The site on this TIR domain-containing protein from Pseudomonadota poses a problem of mixed chemistry. Tryptophans, a proline and a glycine form a largely nonpolar helical surface, with acidic side chains and polar loops close by. A binder has to cover the greasy part while leaving the polar groups with either water or a partner.

The target sequence: MPKKVFVSHKKEDSGTAAKVAERIKSNGIATYLDVIDDGLASDGPELADHIRKRMSECDQLVAVLSTATKDSWWVPWEIGVASEKDFRIASYAEQYISLPSYLQKWPVLQTMSEVDLYCEYSKRNEQVTVRKMDDAYSADRKSTIFRSGIGEFHKDLARALVAKRRGY

The starting design, a helical minibinder of 81 residues: MRRRLTRAEREQDERFRRYLDVFEAHLRELPDSATEAERAKMAAFFRAYAESSGLVEGRPDLLAAFQRVNDEVERERRERQ

Computed backbone of the complex, before any changes:
Amino acid sequence: MPKKVFVSHKKEDSGTAAKVAERIKSNGIATYLDVIDDGLASDGPELADHIRKRMSECDQLVAVLSTATKDSWWVPWEIGVASEKDFRIASYAEQYISLPSYLQKWPVLQTMSEVDLYCEYSKRNEQVTVRKMDDAYSADRKSTIFRSGIGEFHKDLARALVAKRRGY
Amino acid sequence: MRRRLTRAEREQDERFRRYLDVFEAHLRELPDSATEAERAKMAAFFRAYAESSGLVEGRPDLLAAFQRVNDEVERERRERQ
Repeated sequence: MPKKVFVSHKKEDSGTAAKVAERIKSNGIATYLDVIDDGLASDGPELADHIRKRMSECDQLVAVLSTATKDSWWVPWEIGVASEKDFRIASYAEQYISLPSYLQKWPVLQTMSEVDLYCEYSKRNEQVTVRKMDDAYSADRKSTIFRSGIGEFHKDLARALVAKRRGY
Repeated sequence: MRRRLTRAEREQDERFRRYLDVFEAHLRELPDSATEAERAKMAAFFRAYAESSGLVEGRPDLLAAFQRVNDEVERERRERQ
């Protein structure tokens, strides 16, 4: 069963993030909508524990990005955490937002219909991966299948987004 | 030649590397308007997570690698100035 999608955003992006979270929920996927606030606790261990607790109920991250996030380092940190945890990851950014190049590793969603496509591919990928894991003969094999499935999700969704934008 | 201890160590390295790669890429792409203090605060948060999450547990070499990446990027930034 899929856990929740962590919808990461700065306070300035709350309206857009709420729309993204609601669209994901309308596709039958639960969300945590959480605000990144630069005024959080002054030391790193306290903040890291706080975020770790919130992310423990999730297995996916969608980062909502805008010009307001260009000076923020919290979203990249959450993406790093999600990456090491083998989350399915995507960004949501309107078409005119310049994105850091490191985000090229993960799909970028530009419209609500592309959020629907994310949800379709996420559900499909999980179903396929779970079936393969159920047939696996060892825990080491299950772990390998799980990680491979995450990589295939990112690749497949990126290809689907390109095809959709071209009209194919 | 297959060893289970080797596989577990490789998995820790791979997870750490994915985390470190995001840190390095973001640090390199911060605008010049980001102050040294702001970059240091970011680095401290990345380090604090690695330490508290178990990602570098039993592995002082991984923490040293984090510090080397941080030092190298900051050195290159100073040399551009």

All structures and effects described here are predictions from a model, and none has been checked at the bench. Each mutant is built on the baseline, the best design up to that point, and compared with it.

## Mutant 1: F46I

Phe46, in the binder's second helix, rests against target Trp77. With F46I, predicted binding is essentially unchanged, and the baseline stays. Isoleucine reaches the same tryptophan, suggesting that this contact does not require an aromatic ring.

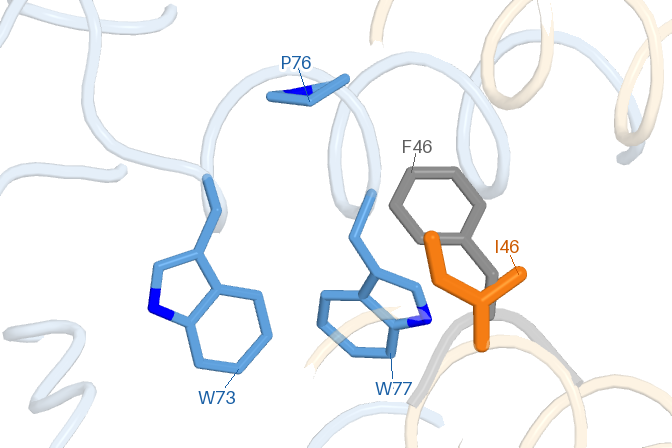
F46I beside target Trp73, Pro76 and Trp77, with the old side chain in gray, the new one in orange and target residues in blue. These views use one predicted model apiece and draw its polar contacts as dashes; only those that persist from model to model count as bonds in the text.

## Mutant 2: E29D and Q67E

E29D shortens a first-helix glutamate that hydrogen bonds to the side chain and backbone of target Ser101. Q67E alters a third-helix residue with no lasting target contact. The calculation favors the pair, and both swaps enter the baseline.

Asp29 keeps the hydrogen bonds, while Glu67 stays off the interface. A shorter acid may hold the serine with less loss of flexibility, but neither swap can be credited separately.

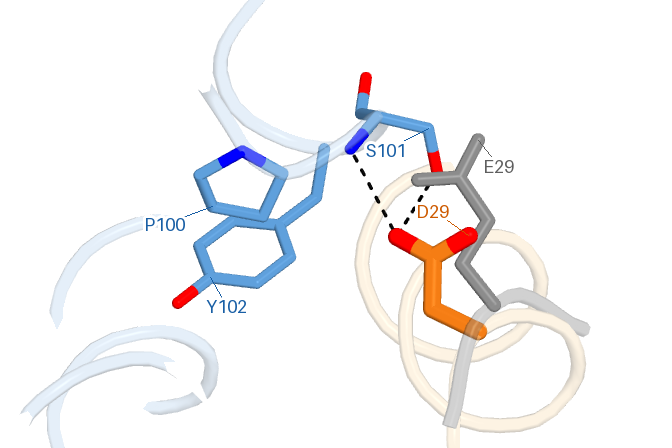
E29D beside target Pro100, Ser101 and Tyr102.

## Mutant 3: H26Y and F45L

Binder His26, in the first helix, touches target Pro76 and Tyr102 and hydrogen bonds to the Ser72 backbone. Binder Phe45, in the second, meets target Ala41, Ser42, Gly44, Leu47 and Trp74. Together, H26Y and F45L leave the modelled interaction about level, and neither is kept.

Tyr26 trades the hydrogen bond for contact with target Trp73, while Leu45 reaches only target Trp74 and Trp77. A gain at one position could be masking a loss at the other.

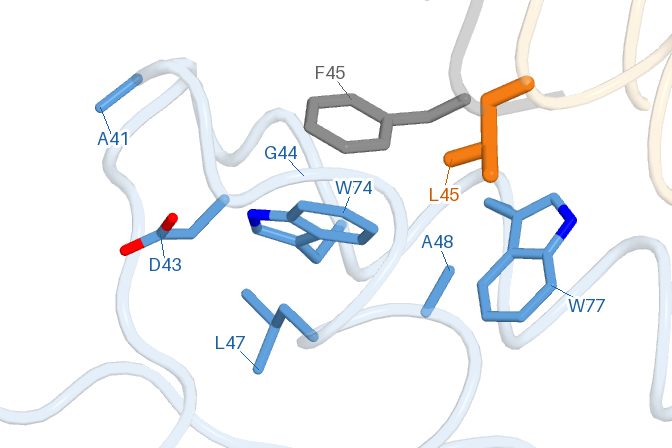
F45L among target Ala41, Gly44, Leu47, Trp74 and Trp77.

## Mutant 4: Y19V

Tyr19, in the binder's first helix, lies across target Trp77, Gly80, Val81 and Glu84, hydrogen bonding to the tryptophan. Y19V is predicted to bind much more weakly and is dropped. The model cannot place this mutant reliably, so there are no new contacts to read. Valine is probably too short to cover the space over the target's glycine.

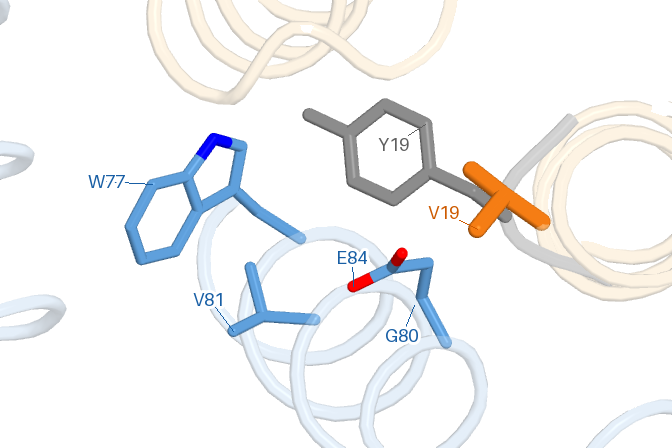
Y19V with target Trp77, Gly80, Val81 and Glu84.

## Mutant 5: H26F

H26F replaces the binder histidine that meets target Pro76, Tyr102 and the Ser72 backbone. The modelled interaction gets stronger, making this the baseline.

Phe26 gives up the hydrogen bond, keeps the proline and tyrosine, and adds target Trp73. Binder Met42 also picks up target Trp74 and Trp77. A nonpolar ring seems to suit this cluster of rings. Tyrosine reaches the same partners in mutant 3, where its hydroxyl or the accompanying F45L may cancel the benefit.

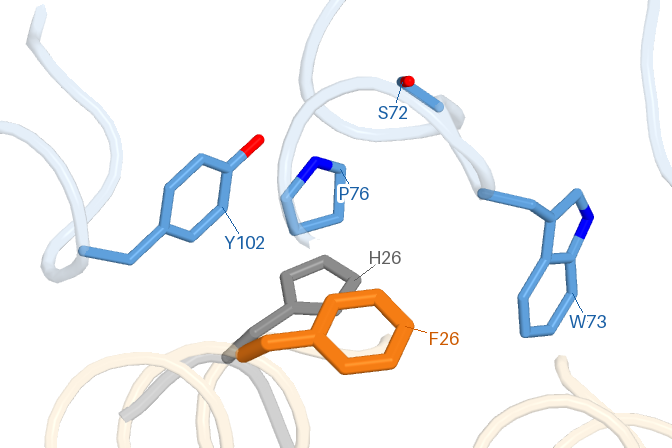
H26F with target Ser72, Trp73, Pro76 and Tyr102.

## Mutant 6: D21T and F46M

D21T removes a first-helix acid that grazes target Lys105, and F46M replaces the ring against target Trp77. This pair is strongly disfavored by the calculation, so the baseline holds.

Neither new side chain keeps a stable contact, and binder Glu11 loses its salt bridge to target Arg147, though binder Glu14 forms one. Flexible methionine may settle against the tryptophan less well than phenylalanine or isoleucine, but the lost charge could also matter.

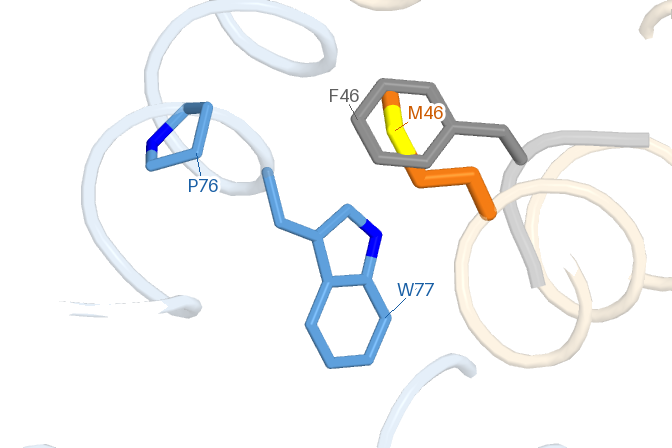
F46M near target Pro76 and Trp77.

## Mutant 7: V22S and L55F

Val22, in the binder's first helix, nestles against target Ile79, Gly80 and Tyr102, while Leu55, in a binder loop, touches target Glu84. With V22S and L55F, the modelled interaction gets far weaker, and both are discarded.

Phe55 still meets the glutamate, but Ser22 only skims the target. A small polar group in a nonpolar hollow is the likelier cause, although the swaps are not separated.

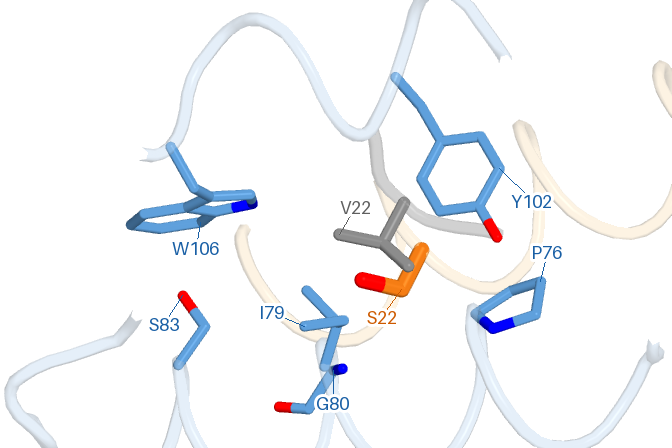
V22S facing target Pro76, Ile79, Gly80 and Tyr102.

## Mutant 8: V22L

V22L adds a carbon to the binder side chain lying against target Ile79, Gly80 and Tyr102. Predicted binding weakens sharply, and valine stays.

Leucine retains those partners and also reaches target Pro76 and Trp106. Elsewhere, binder Ala25 leaves target Ser101, and binder Lys41 leaves target Leu40 and Ala41. The extra bulk plausibly shifts the binder, gaining local contact at the expense of the overall fit.

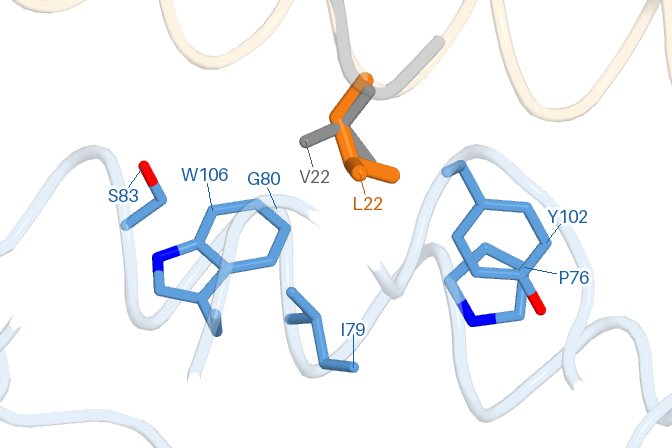
V22L facing target Pro76, Ile79, Gly80, Tyr102 and Trp106.

## Mutant 9: V22I and F26N

V22I enlarges the same valine beside target Ile79, Gly80 and Tyr102, and F26N removes the ring touching target Trp73, Pro76 and Tyr102. The calculation heavily disfavors the result, which is set aside.

Ile22 gains target Pro76 and Trp106 but loses Tyr102, and Asn26 retains only the proline. Binder Asp29 also loses its bond to the target Ser101 backbone. Crowding, lost aromatic packing or both could be responsible.

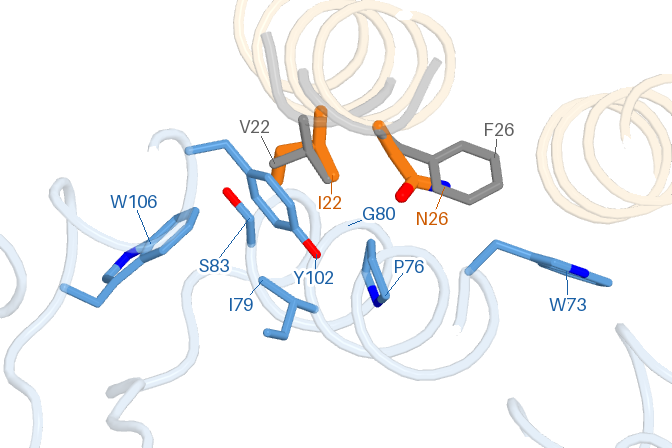
V22I and F26N with target Trp73, Pro76, Ile79, Tyr102 and Trp106.

## Mutant 10: R18Y and V22A

Arg18, in the binder's first helix, forms a salt bridge with target Asp86 and hydrogen bonds to the target Ser83 backbone. R18Y replaces it, while V22A trims the valine against target Ile79, Gly80 and Tyr102. The mutant is predicted to bind far more weakly and is not retained.

No trustworthy binding geometry emerges. Losing a charge pair and underfilling the hollow are both reasonable suspects.

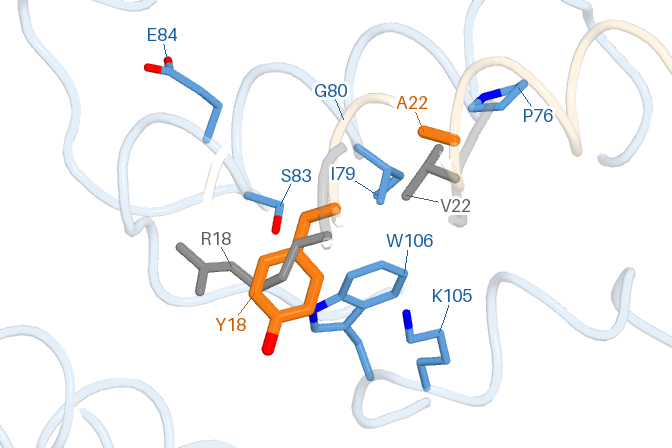
V22A and R18Y with target Ile79, Gly80, Ser83 and Glu84.

## Mutant 11: V22M and L30V

V22M lengthens the side chain facing target Ile79, Gly80 and Tyr102, and L30V shortens a binder loop residue leaning on target Trp73. The modelled interaction becomes much weaker, leaving the baseline in place.

Met22 adds target Pro76, but Val30 no longer holds the tryptophan. As with V22L, binder Ala25 parts from target Ser101, which hints at crowding again, though the loop swap may contribute.

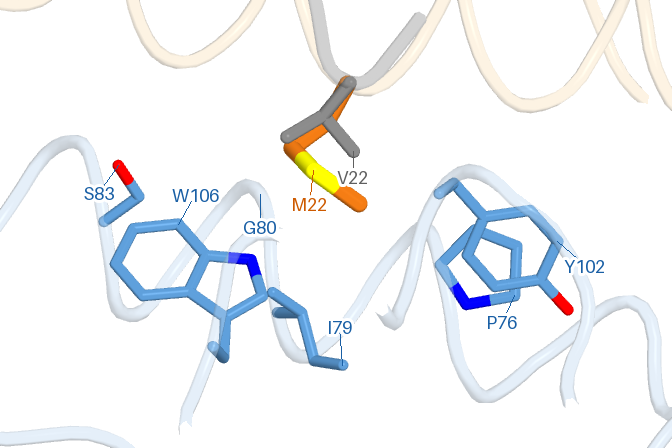
V22M facing target Pro76, Ile79, Gly80 and Tyr102.

## Mutant 12: R7H and F45A

Arg7, early in the binder's first helix, makes a salt bridge with target Asp140 and a hydrogen bond to target Thr144. Binder Phe45 covers target Gly44, Pro45, Ala48 and Trp74. Combining R7H with F45A is disfavored by a wide margin in the calculation, and neither goes forward.

His7 touches the aspartate without the salt bridge. Ala45 keeps target Trp74 and a backbone hydrogen bond to target Trp77, but uncovers the rest. Either loss might explain the drop.

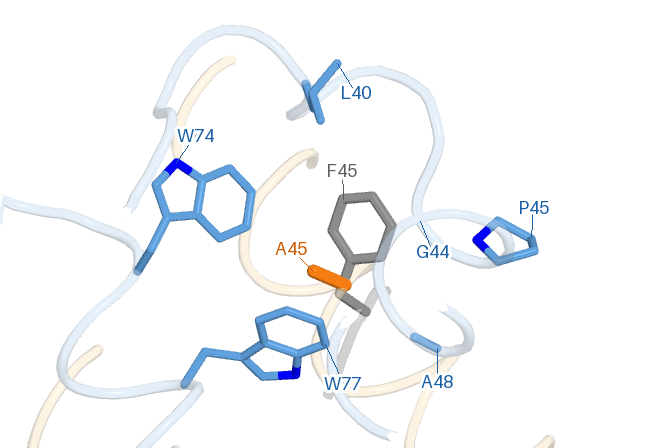
F45A with target Gly44, Pro45, Ala48, Trp74 and Trp77.

## Mutant 13: Y19F and A34K

Y19F takes the hydroxyl off binder Tyr19, which in this baseline lies on target Gly80 and Glu84 without its earlier hydrogen bond. A34K extends a binder loop alanine touching target Trp73. The mutant is predicted to bind more tightly and becomes the baseline.

Phe19 preserves the ring's contacts, which, set beside Y19V, suggests that the ring matters more than the hydroxyl. Lys34 keeps the tryptophan and reaches target Asp71, where opposite charges may help, although no salt bridge appears. The gain could come from either swap.

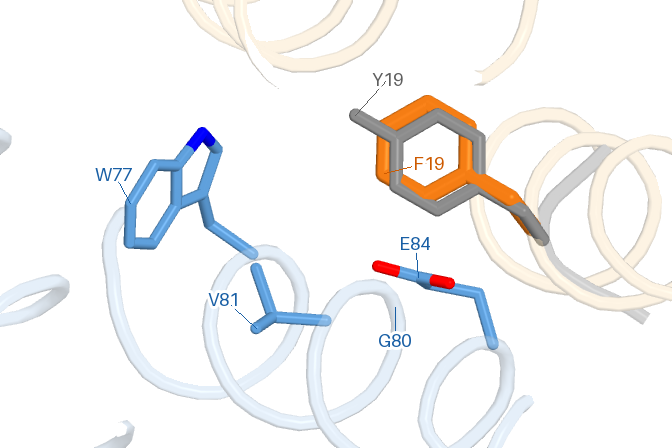
Y19F with target Trp77, Gly80, Val81 and Glu84.

## Mutant 14: E14P and F46N

E14P replaces a first-helix glutamate that brushes target Arg147, and F46N replaces the ring now against target Pro76 and Trp77. Much weaker binding is predicted, and the pair is rejected.

The model finds no dependable placement for this binder. Proline may disrupt the helix, and asparagine is probably too polar for that patch.

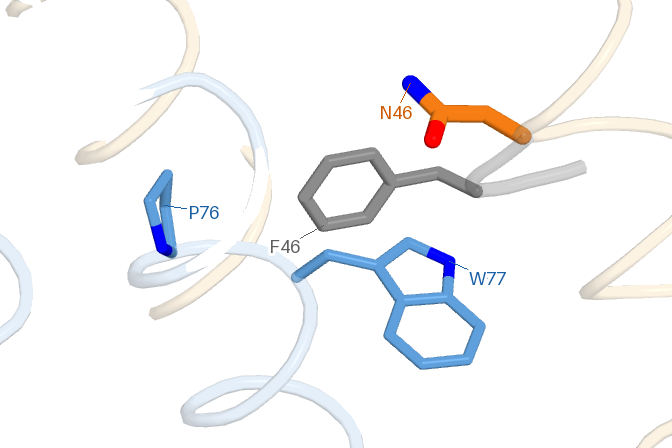
F46N, laid onto the earlier design's pose, near target Pro76 and Trp77.

## Mutant 15: K41R

Lys41, in the binder's second helix, touches target Leu40 and hydrogen bonds to its backbone. The calculation is largely indifferent to K41R, so lysine remains. Arginine keeps those contacts and adds a bond to the target Ala41 backbone, perhaps worth little because it competes with water.

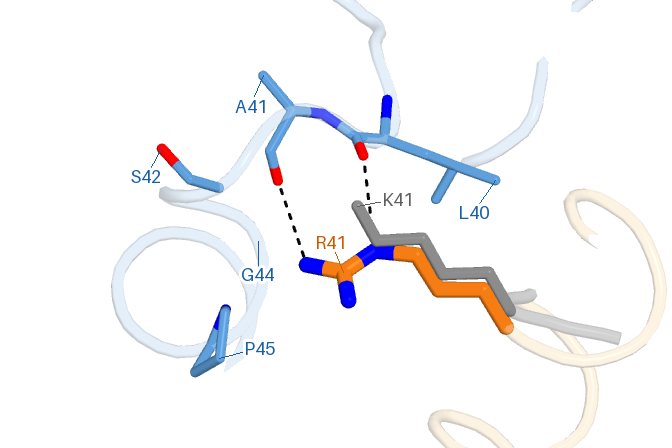
K41R beside target Leu40, Ala41 and Ser42.

## The final design and what the target wants

The best design is mutant 13, which carries Y19F, H26F, E29D, A34K and Q67E. It is predicted to bind much more tightly than the start, with a confidently modelled interface.

Its sequence: MRRRLTRAEREQDERFRRFLDVFEAFLRDLPDSKTEAERAKMAAFFRAYAESSGLVEGRPDLLAAFERVNDEVERERRERQ

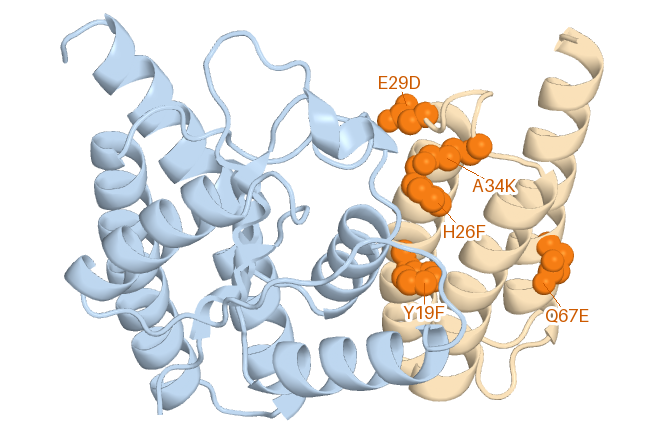
The whole final complex, with the target in pale blue, the binder in pale orange and side chains that differ from the start as orange spheres.

The predictions favor a closely fitted nonpolar core, built from binder positions 19, 22, 26, 42, 45, 46 and 49. Position 19 appears to need an aromatic ring over target Gly80, and position 26 does best with phenylalanine among target Trp73, Pro76 and Tyr102. Position 22 favors valine: every mutant that changes it fares far worse, although only leucine is tested alone. Positions 45 and 46 seem to want substantial hydrophobic side chains, not necessarily aromatic ones.

Around that core, the favored designs pair binder Arg18 with target Asp86 and binder Asp29 with target Ser101, and keep binder Leu30 against target Trp73. The calculations argue against small or polar replacements in the core, extra bulk at position 22 and, more tentatively, proline within the first helix. An added contact seems worth having only when the rest of the interface stays seated.